A phenylalanine sits in a loop just past a short strand of the target, a glyoxalase-like domain-containing protein from Actinomycetes. That loop, the strand and the preceding helix form the site, which a 94-residue minibinder faces with its β-sheet.

Target sequence: MTIPTTLFGIRYDTQDAAVSADFWAALLRRTVNPGASSESASIAPGDDPSSGPTLMFHRVPEAKTVKNRIHFDLVTTAFDAELARVVGLGATVRASFEAWTTLADPEGNEFDLIRG

Starting binder: SKDLYRQPKALFEDDNGFAVYVYPLNEKERVLVIVNKLEDGYKLYFFYQRKKEDENGKYFEVIDSKTVTIKPKDKEEFEEQVDKALEEFVEELQ

Predicted structure:
């Protein structure tokens, strides 16, 4: 049986697509596709199906002003090391919970780093 | 006291030069300290946190933060410069 519909990608609106793609590619240890610019960029999925879908970035003039209604949930078995690494890439800590930390990317897009 | 839980290896010590630890200020407030090793020196990230509670339970919300770069020559100087930078950050919160 073949599945006719798949989740191909997730698109973020951003004020600079290349900058946003660089952050997320570094975080996920994936590669930004050729041709990235401030207007448009994308990150191919990894070789493993579990690596997630294509990430896409498209420039919009508006800044983010409210909380995102969709967050990425990232699970890691190396929580403290990955928390430190991700902050070093430009994320900021927003809140610390027992089992996860909520962070924001450089534009303030919220995501969770979760203890695996 | 502001010195209750200052340990170089408090939360995590990594072969890659990462460290994460917590510096309690009182029952409801703390500073989360993150350290990243650079080619020449260390980058310190301080997050001042206050305890909160919502439907997900108790957590610590970040209210203010600061980033400092230090270039210590050895481990003793590293610990001294981290302590000094942290004390300066805490003083700024008042």
């Amino acid at each position: 049986m073949t599945i006719p519909t798949t989740l191909f990608g997730i698109r973020y609106d951003t004020q600079d697509a290349a900058v946003s793609a660089d952050f997320w590619a570094a975080l996920l240890r994936r590669t930004v596709n050729p041709g990235a610019s401030s207007e448009s960029a994308s990150i191919a999925p990894g070789d493993d199906p579990s690596s997630g879908p294509t990430l896409m970035f498209h420039r919009v003039p508006e800044a983010k002003t409210v909380k995102n209604r969709i967050h990425f949930d990232l699970v890691t078995t190396a929580f403290d090391a990955e928390l430190a690494r991700v902050v070093g890439l430009g994320a900021t800590v927003r809140a610390s919970f027992e089992a996860w930390t909520t962070l924001a990317d450089p534009e303030g897009n919220e995501f969770d780093l979760i203890r695996g | 006291s502001k010195d209750l839980y200052r340990q170089p290896k408090a939360l995590f010590e990594d072969d890659n030069g990462f460290a994460v630890y917590v510096y309690p200020l009182n029952e409801k407030e703390r500073v989360l300290v993150i350290v990243n090793k650079l080619e020449d020196g260390y980058k310190l990230y301080f997050f001042y946190q206050r305890k909160k509670e919502d439907e997900n339970g108790k957590y610590f919300e970040v209210i203010d933060s600061k980033t400092v770069t230090i270039k210590p020559k050895d481990k003793e100087e590293f610990e001294e410069q981290v302590d000094k930078a942290l004390e300066e950050f805490v003083e700024e919160l008042q």

Every structure and effect here comes from computer prediction, and none has been confirmed by experiment. Mutations are always in the binder, and each mutant is compared with the parent, the best design so far.

## Mutant 1

What does F18Y+Y59Q do to the starting design?

Prediction: Computed binding drops sharply. In the parent, F18 on strand 2 rests against the target helix at A84 and R85, while Y59 on strand 5 lies on target A95 and F97. Both replacements are more polar, which may weaken this packing, but the mutant has no reliable pose in which to check.

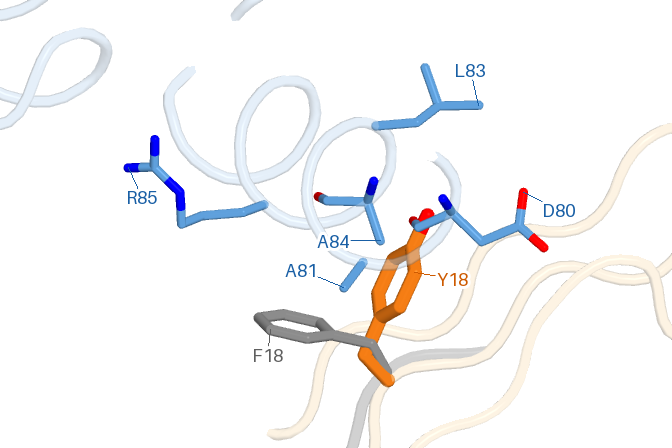
F18Y is overlaid on the parent's pose near target A81, A84 and R85, with the old side chain gray, the new one orange and the target blue. Dashes in these pictures mark polar contacts in a single prediction; only those that persist from model to model count as bonds in the text.

## Mutant 2

How does D14E+F18H+Y59F+V62A compare?

Prediction: The set is tolerated, with little computed change. H18 touches target A81 and A84, giving up R85, and F59 keeps the tyrosine's contacts. On strand 5, A62 loses target V93 but retains the backbone hydrogen bond to target R94. Position 14 has no steady contact either way.

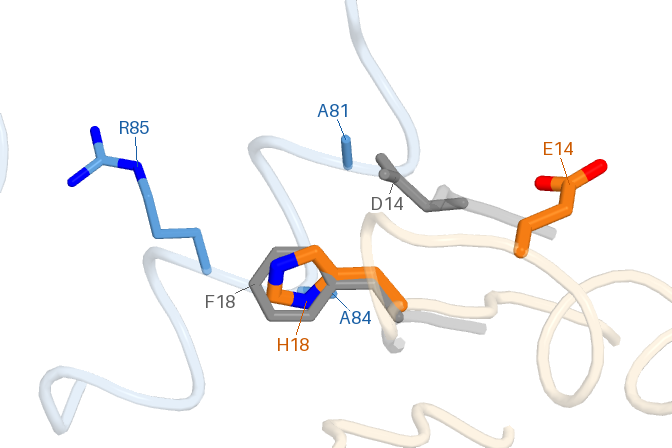
F18H and D14E are shown with target A81, A84 and R85.

## Mutant 3

What follows from F12I+F47L+Y59Q+F60N?

Prediction: The calculation strongly disfavors it. Four aromatic rings go at once, including F12 on strand 1, which covers target D80 and A81, and F47 on strand 4, which covers target V87, T92 and V93. The parent's F60 bonds to target S96 through its backbone. Lost nonpolar surface is a plausible cause, though no dependable complex emerges.

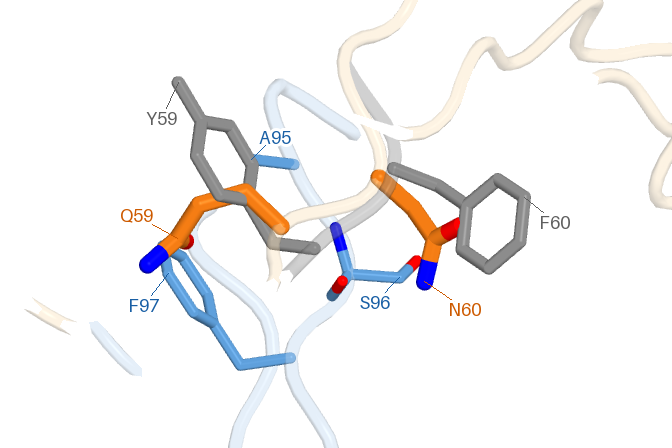
Y59Q and F60N are overlaid on the parent's pose beside target A95, S96 and F97.

## Mutant 4

Where does I34F+Y59I land?

Prediction: It comes out far behind, with its placement uncertain. The parent's I34, on strand 3, fits against target L83, A84 and V87. A rigid ring may be too large there, but the simultaneous loss of the ring at 59 could also be responsible.

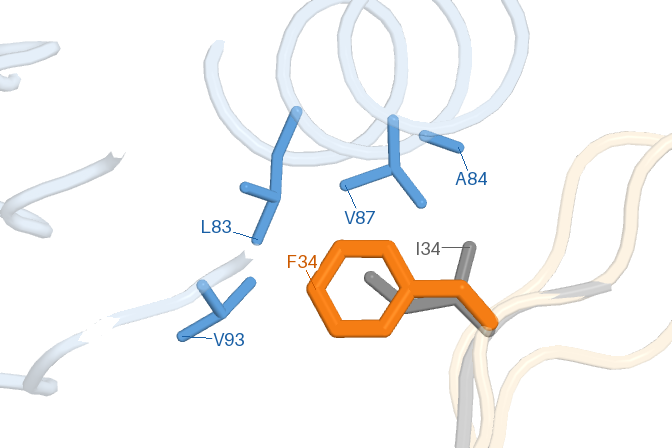
I34F is overlaid on the parent's pose among target L83, A84, V87 and V93.

## Mutant 5

What is the effect of F12L+V20Y+V35A+Q49M?

Prediction: Computed binding holds about level. L12 loses the ring's contacts, while Y20 on strand 2 keeps target D80 and adds L83, perhaps compensating. On strand 4, M49 replaces a hydrogen bond to target S96 with packing. Position 35 gives up only a glancing contact, and binder N56 leaves target W100.

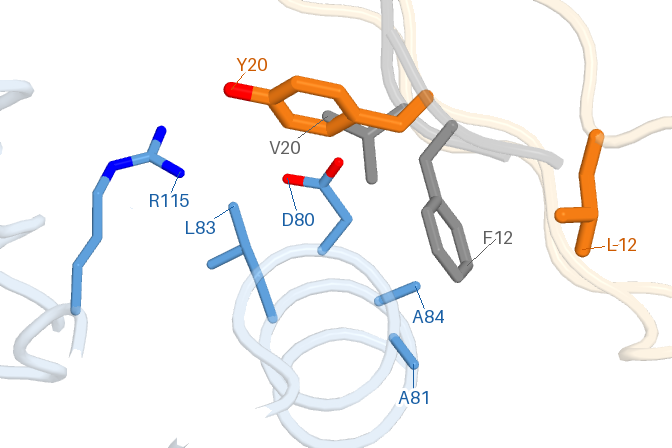
V20Y and F12L are shown with target D80, A81, L83 and A84.

## Mutant 6

How does F12W+F18W+Q49R+Y59V fare?

Prediction: The combination is predicted to be very damaging, and the binder finds no convincing position. Two tryptophans could crowd the target helix where the phenylalanines lay. Q49R also alters the hydrogen-bond partner of target S96, and Y59V shortens the side chain facing target F97, so the cause stays open.

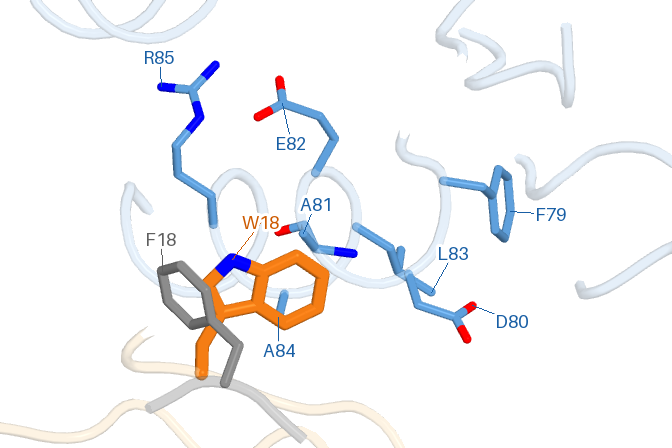
F18W is overlaid on the parent's pose against the target helix around A81, A84 and R85.

## Mutant 7

What happens with Y59L+V62W?

Prediction: Computed binding falls steeply. The parent's V62 packs on target V93 and R94 just where the two backbones pair. Tryptophan might force those strands apart, although without a trustworthy pose its effect cannot be separated from that of leucine at 59.

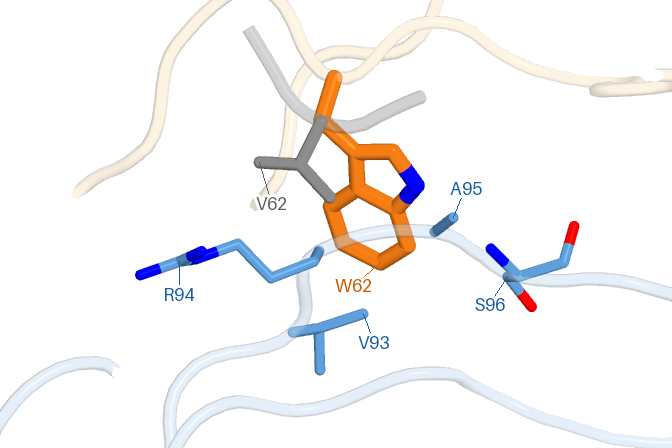
V62W is shown with target V93, R94, A95 and S96.

## Mutant 8

What does F18K+Y59A bring?

Prediction: It comes out ahead and becomes the parent. K18 keeps target A84 and R85 and also reaches A81. Lysine's flexible carbon chain can plausibly lie along the helix while its charge stays in water. A59 lets go of target A95 but still touches F97, so a ring is not essential at 59. Neither mutation can be credited alone.

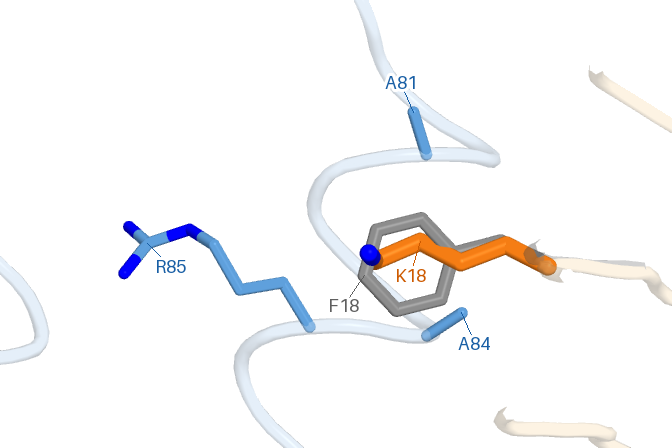
F18K is shown with target A81, A84 and R85.

## Mutant 9

How does N36Y+F47W change the picture?

Prediction: It is heavily disfavored by the calculation, leaving no credible pose. Tyrosine on strand 3 removes the N36 amide that hydrogen-bonds to the backbone of target A84. Tryptophan adds bulk where F47 already meets target V87, T92 and V93. Either could spoil a close fit.

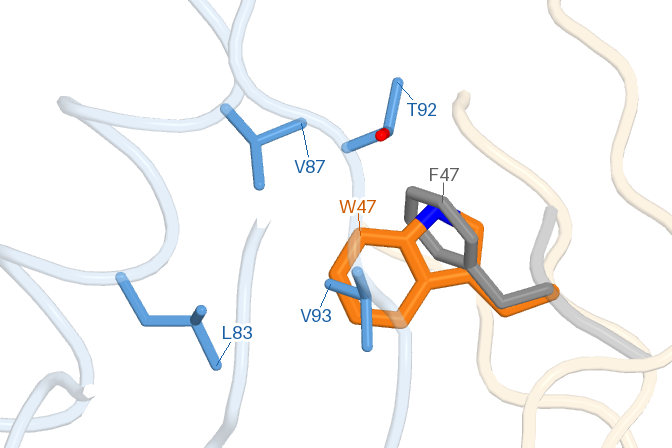
F47W is overlaid on the parent's pose near target L83, V87, T92 and V93.

## Mutant 10

What comes of L11N+K18A+L32M+N36S?

Prediction: Computed binding goes down. A18 only grazes target A84, and S36 loses the hydrogen bond to that residue's backbone. On strand 3, M32 merely brushes target V93, where leucine packed. N11 gives up a faint contact, and binder F12 comes off the helix. The shorter side chains at 18 and 36 probably contribute to this general loosening.

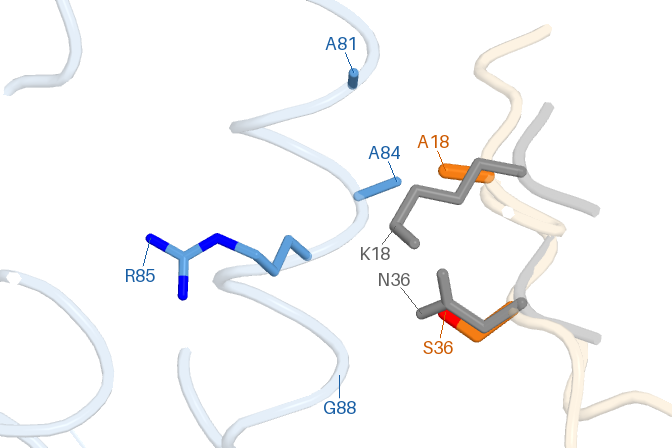
K18A and N36S are shown with target A81, A84, R85 and G88.

## Mutant 11

What difference does Y45F+F60M make?

Prediction: The calculation sees hardly any. On strand 4, F45 covers target V87 and G88 as tyrosine did, suggesting the hydroxyl is dispensable here. M60 preserves the bond to target S96, which uses only backbone atoms. Elsewhere, binder V20 gains target L83 while binder F12 loses its helix contacts.

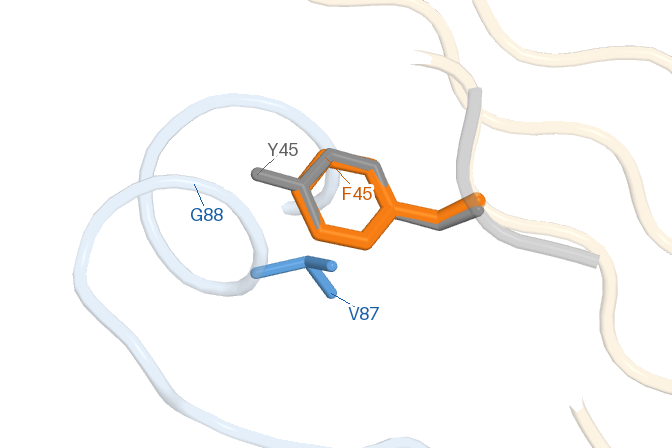
Y45F is shown with target V87 and G88.

## Mutant 12

How does N16D+F47Y+F60W+E87D perform?

Prediction: It is predicted to be advantageous and is carried forward as the parent. Y47 no longer packs on target V87 and T92, but it stays on V93 and adds a hydrogen bond to that residue's backbone. W60 keeps the backbone bond to target S96, and binder positions 16 and 87, in a loop and a helix, make no steady contact. The new hydroxyl is the likeliest contributor, though it is not tested alone.

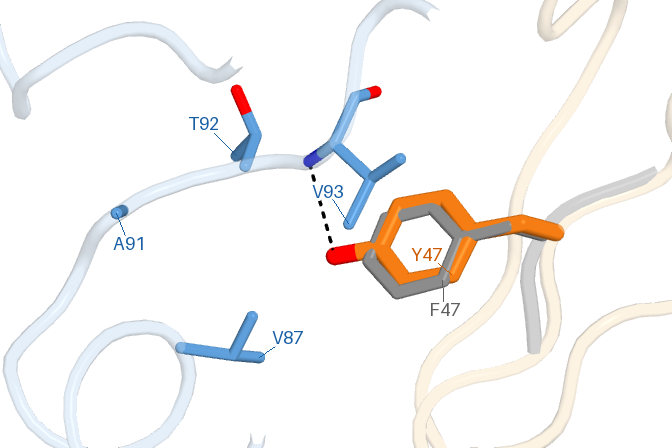
F47Y is shown with target V87, A91, T92 and V93.

## Mutant 13

What does L32Y+N36D+E61D+V62A do?

Prediction: Computed binding goes down a long way. Target V93 loses packing from both 32 and 62, with Y32 meeting target L83 instead. D36 loses the bond to target A84, as expected if asparagine donates to a backbone carbonyl, which charged aspartate cannot do. D61 stays marginal. V62A was tolerated in mutant 2, so the other changes or the different parent probably matter.

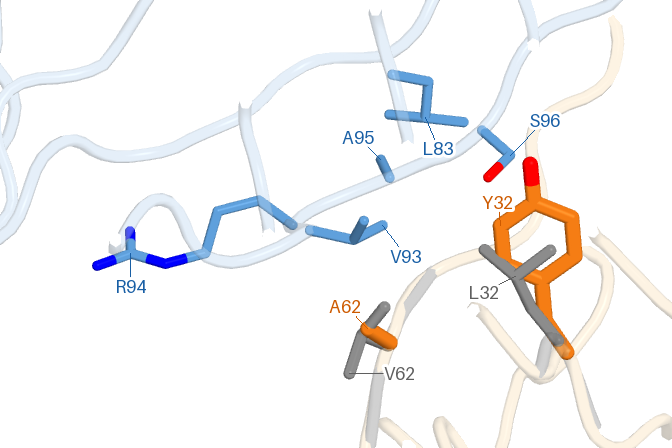
V62A and L32Y are shown with target L83, V93 and R94.

## Mutant 14

What is the result of Y45F+V62I?

Prediction: This pair finishes far behind the parent. F45 packs on target V87 and adds G88. I62 still touches target V93 and R94, but the backbone hydrogen bond to R94 disappears. Since Y45F was tolerated in mutant 11, albeit on an earlier parent, suspicion falls on isoleucine's extra carbon disturbing the strand pairing.

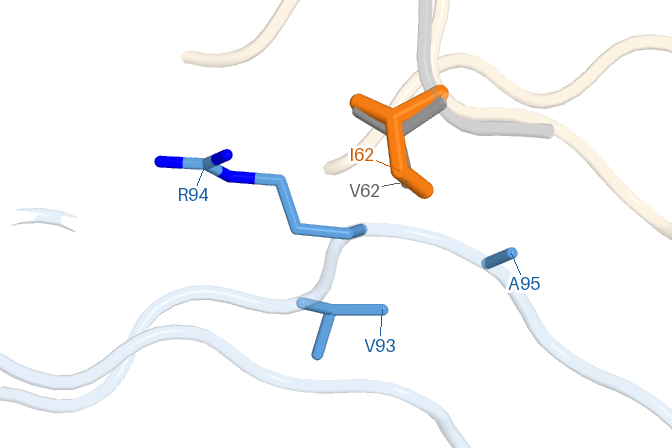
V62I is shown with target V93, R94 and A95.

## Mutant 15

Where does N56Y+S65Q leave the design?

Prediction: Computed binding is essentially unchanged. Neither position has a steady contact in the parent. Y56, in a loop, now packs on target F97 and W100, and Q65 on strand 5 brushes target T92. The contacts do not explain why the added aromatic packing brings no gain.

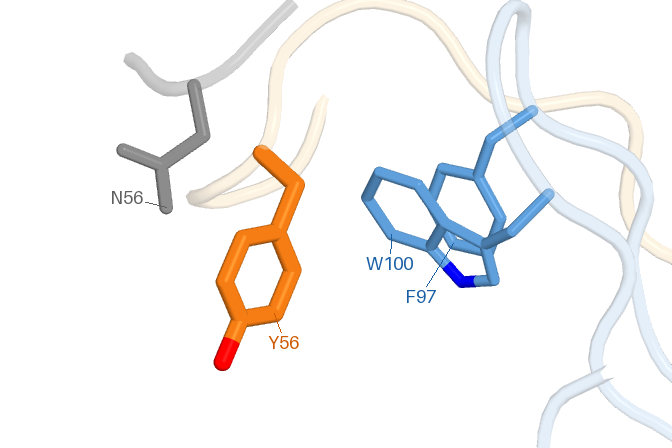
N56Y is shown with target F97 and W100.

## Mutant 16

How does P24K+E39P+Y45N+V62T turn out?

Prediction: The calculation rates it about even with the parent. T62, similar in size to valine, keeps the backbone bond to target R94 and adds a hydrogen bond to the backbone of target V93, while binder Y47 loses its own. N45 still touches target V87, and positions 24 and 39 make no steady contact. Binder K43 gains a bond to the backbone of target G88 and binder V20 leaves target D80, so gains and losses may cancel.

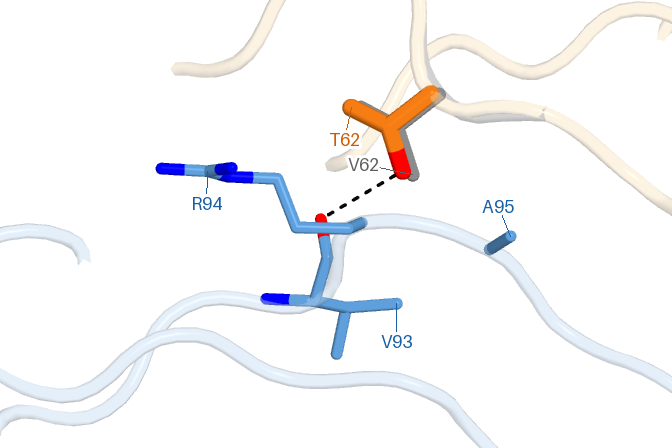
V62T is shown with target V93, R94 and A95.

## Mutant 17

What follows from F12L+N36D+Y47F+Q49I?

Prediction: It is predicted to be severely damaging, and no secure pose is found. The parent's side-chain hydrogen bonds from 36, 47 and 49, to target A84, V93 and S96, all lose their original groups, and the ring at 12 goes too. F12L, F47 and a nonpolar 49 each appear in workable earlier designs, so N36D or the accumulated losses may be responsible.

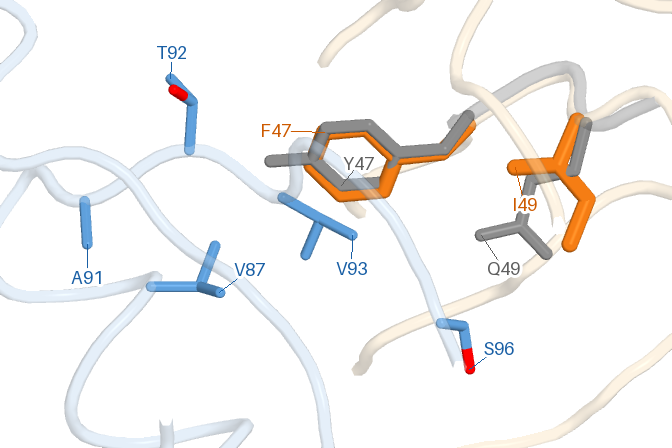
Y47F and Q49I are overlaid on the parent's pose near target V87, T92, V93 and S96.

## The resulting design

Mutant 12 is the best overall, carrying N16D+F18K+F47Y+Y59A+F60W+E87D. Its predicted binding is far better than the starting design's, and its interface is modelled with confidence.

Final binder: SKDLYRQPKALFEDDDGKAVYVYPLNEKERVLVIVNKLEDGYKLYFYYQRKKEDENGKAWEVIDSKTVTIKPKDKEEFEEQVDKALDEFVEELQ

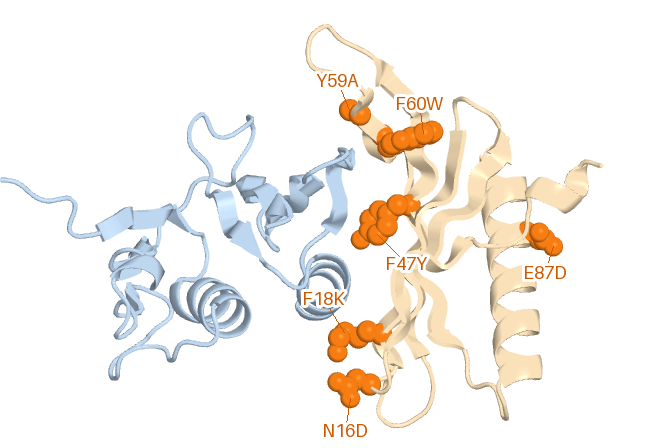
The final complex is shown with the target pale blue, the binder pale orange and the side chains that differ from the start as orange spheres.

## What the predictions favor

Because every mutant combines changes, preferences at single positions are inferences. Along the target strand, the predictions favor backbone pairing of binder 60 with S96 and binder 62 with R94. Position 60 accepts phenylalanine, methionine or tryptophan. Position 62 suits valine, with threonine tolerated and alanine uncertain. Target V93 is best served by leucine at 32 and a tyrosine at 47 that both packs and hydrogen-bonds. Alanine at 59 suffices against target F97.

On the target helix, the favored arrangement has I34 against L83, A84 and V87, N36 bonding to the A84 backbone, and lysine at 18 lying across A84 and R85. Binder positions 12, 20, 45 and 49 allow some variation.

The predictions argue against anything larger than valine at 62, replacing N36, tryptophan or leucine at 47, and bulkier rings at 18 or 34. Glutamine and the branched aliphatic residues at 59 likewise appear only in strongly disfavored mutants.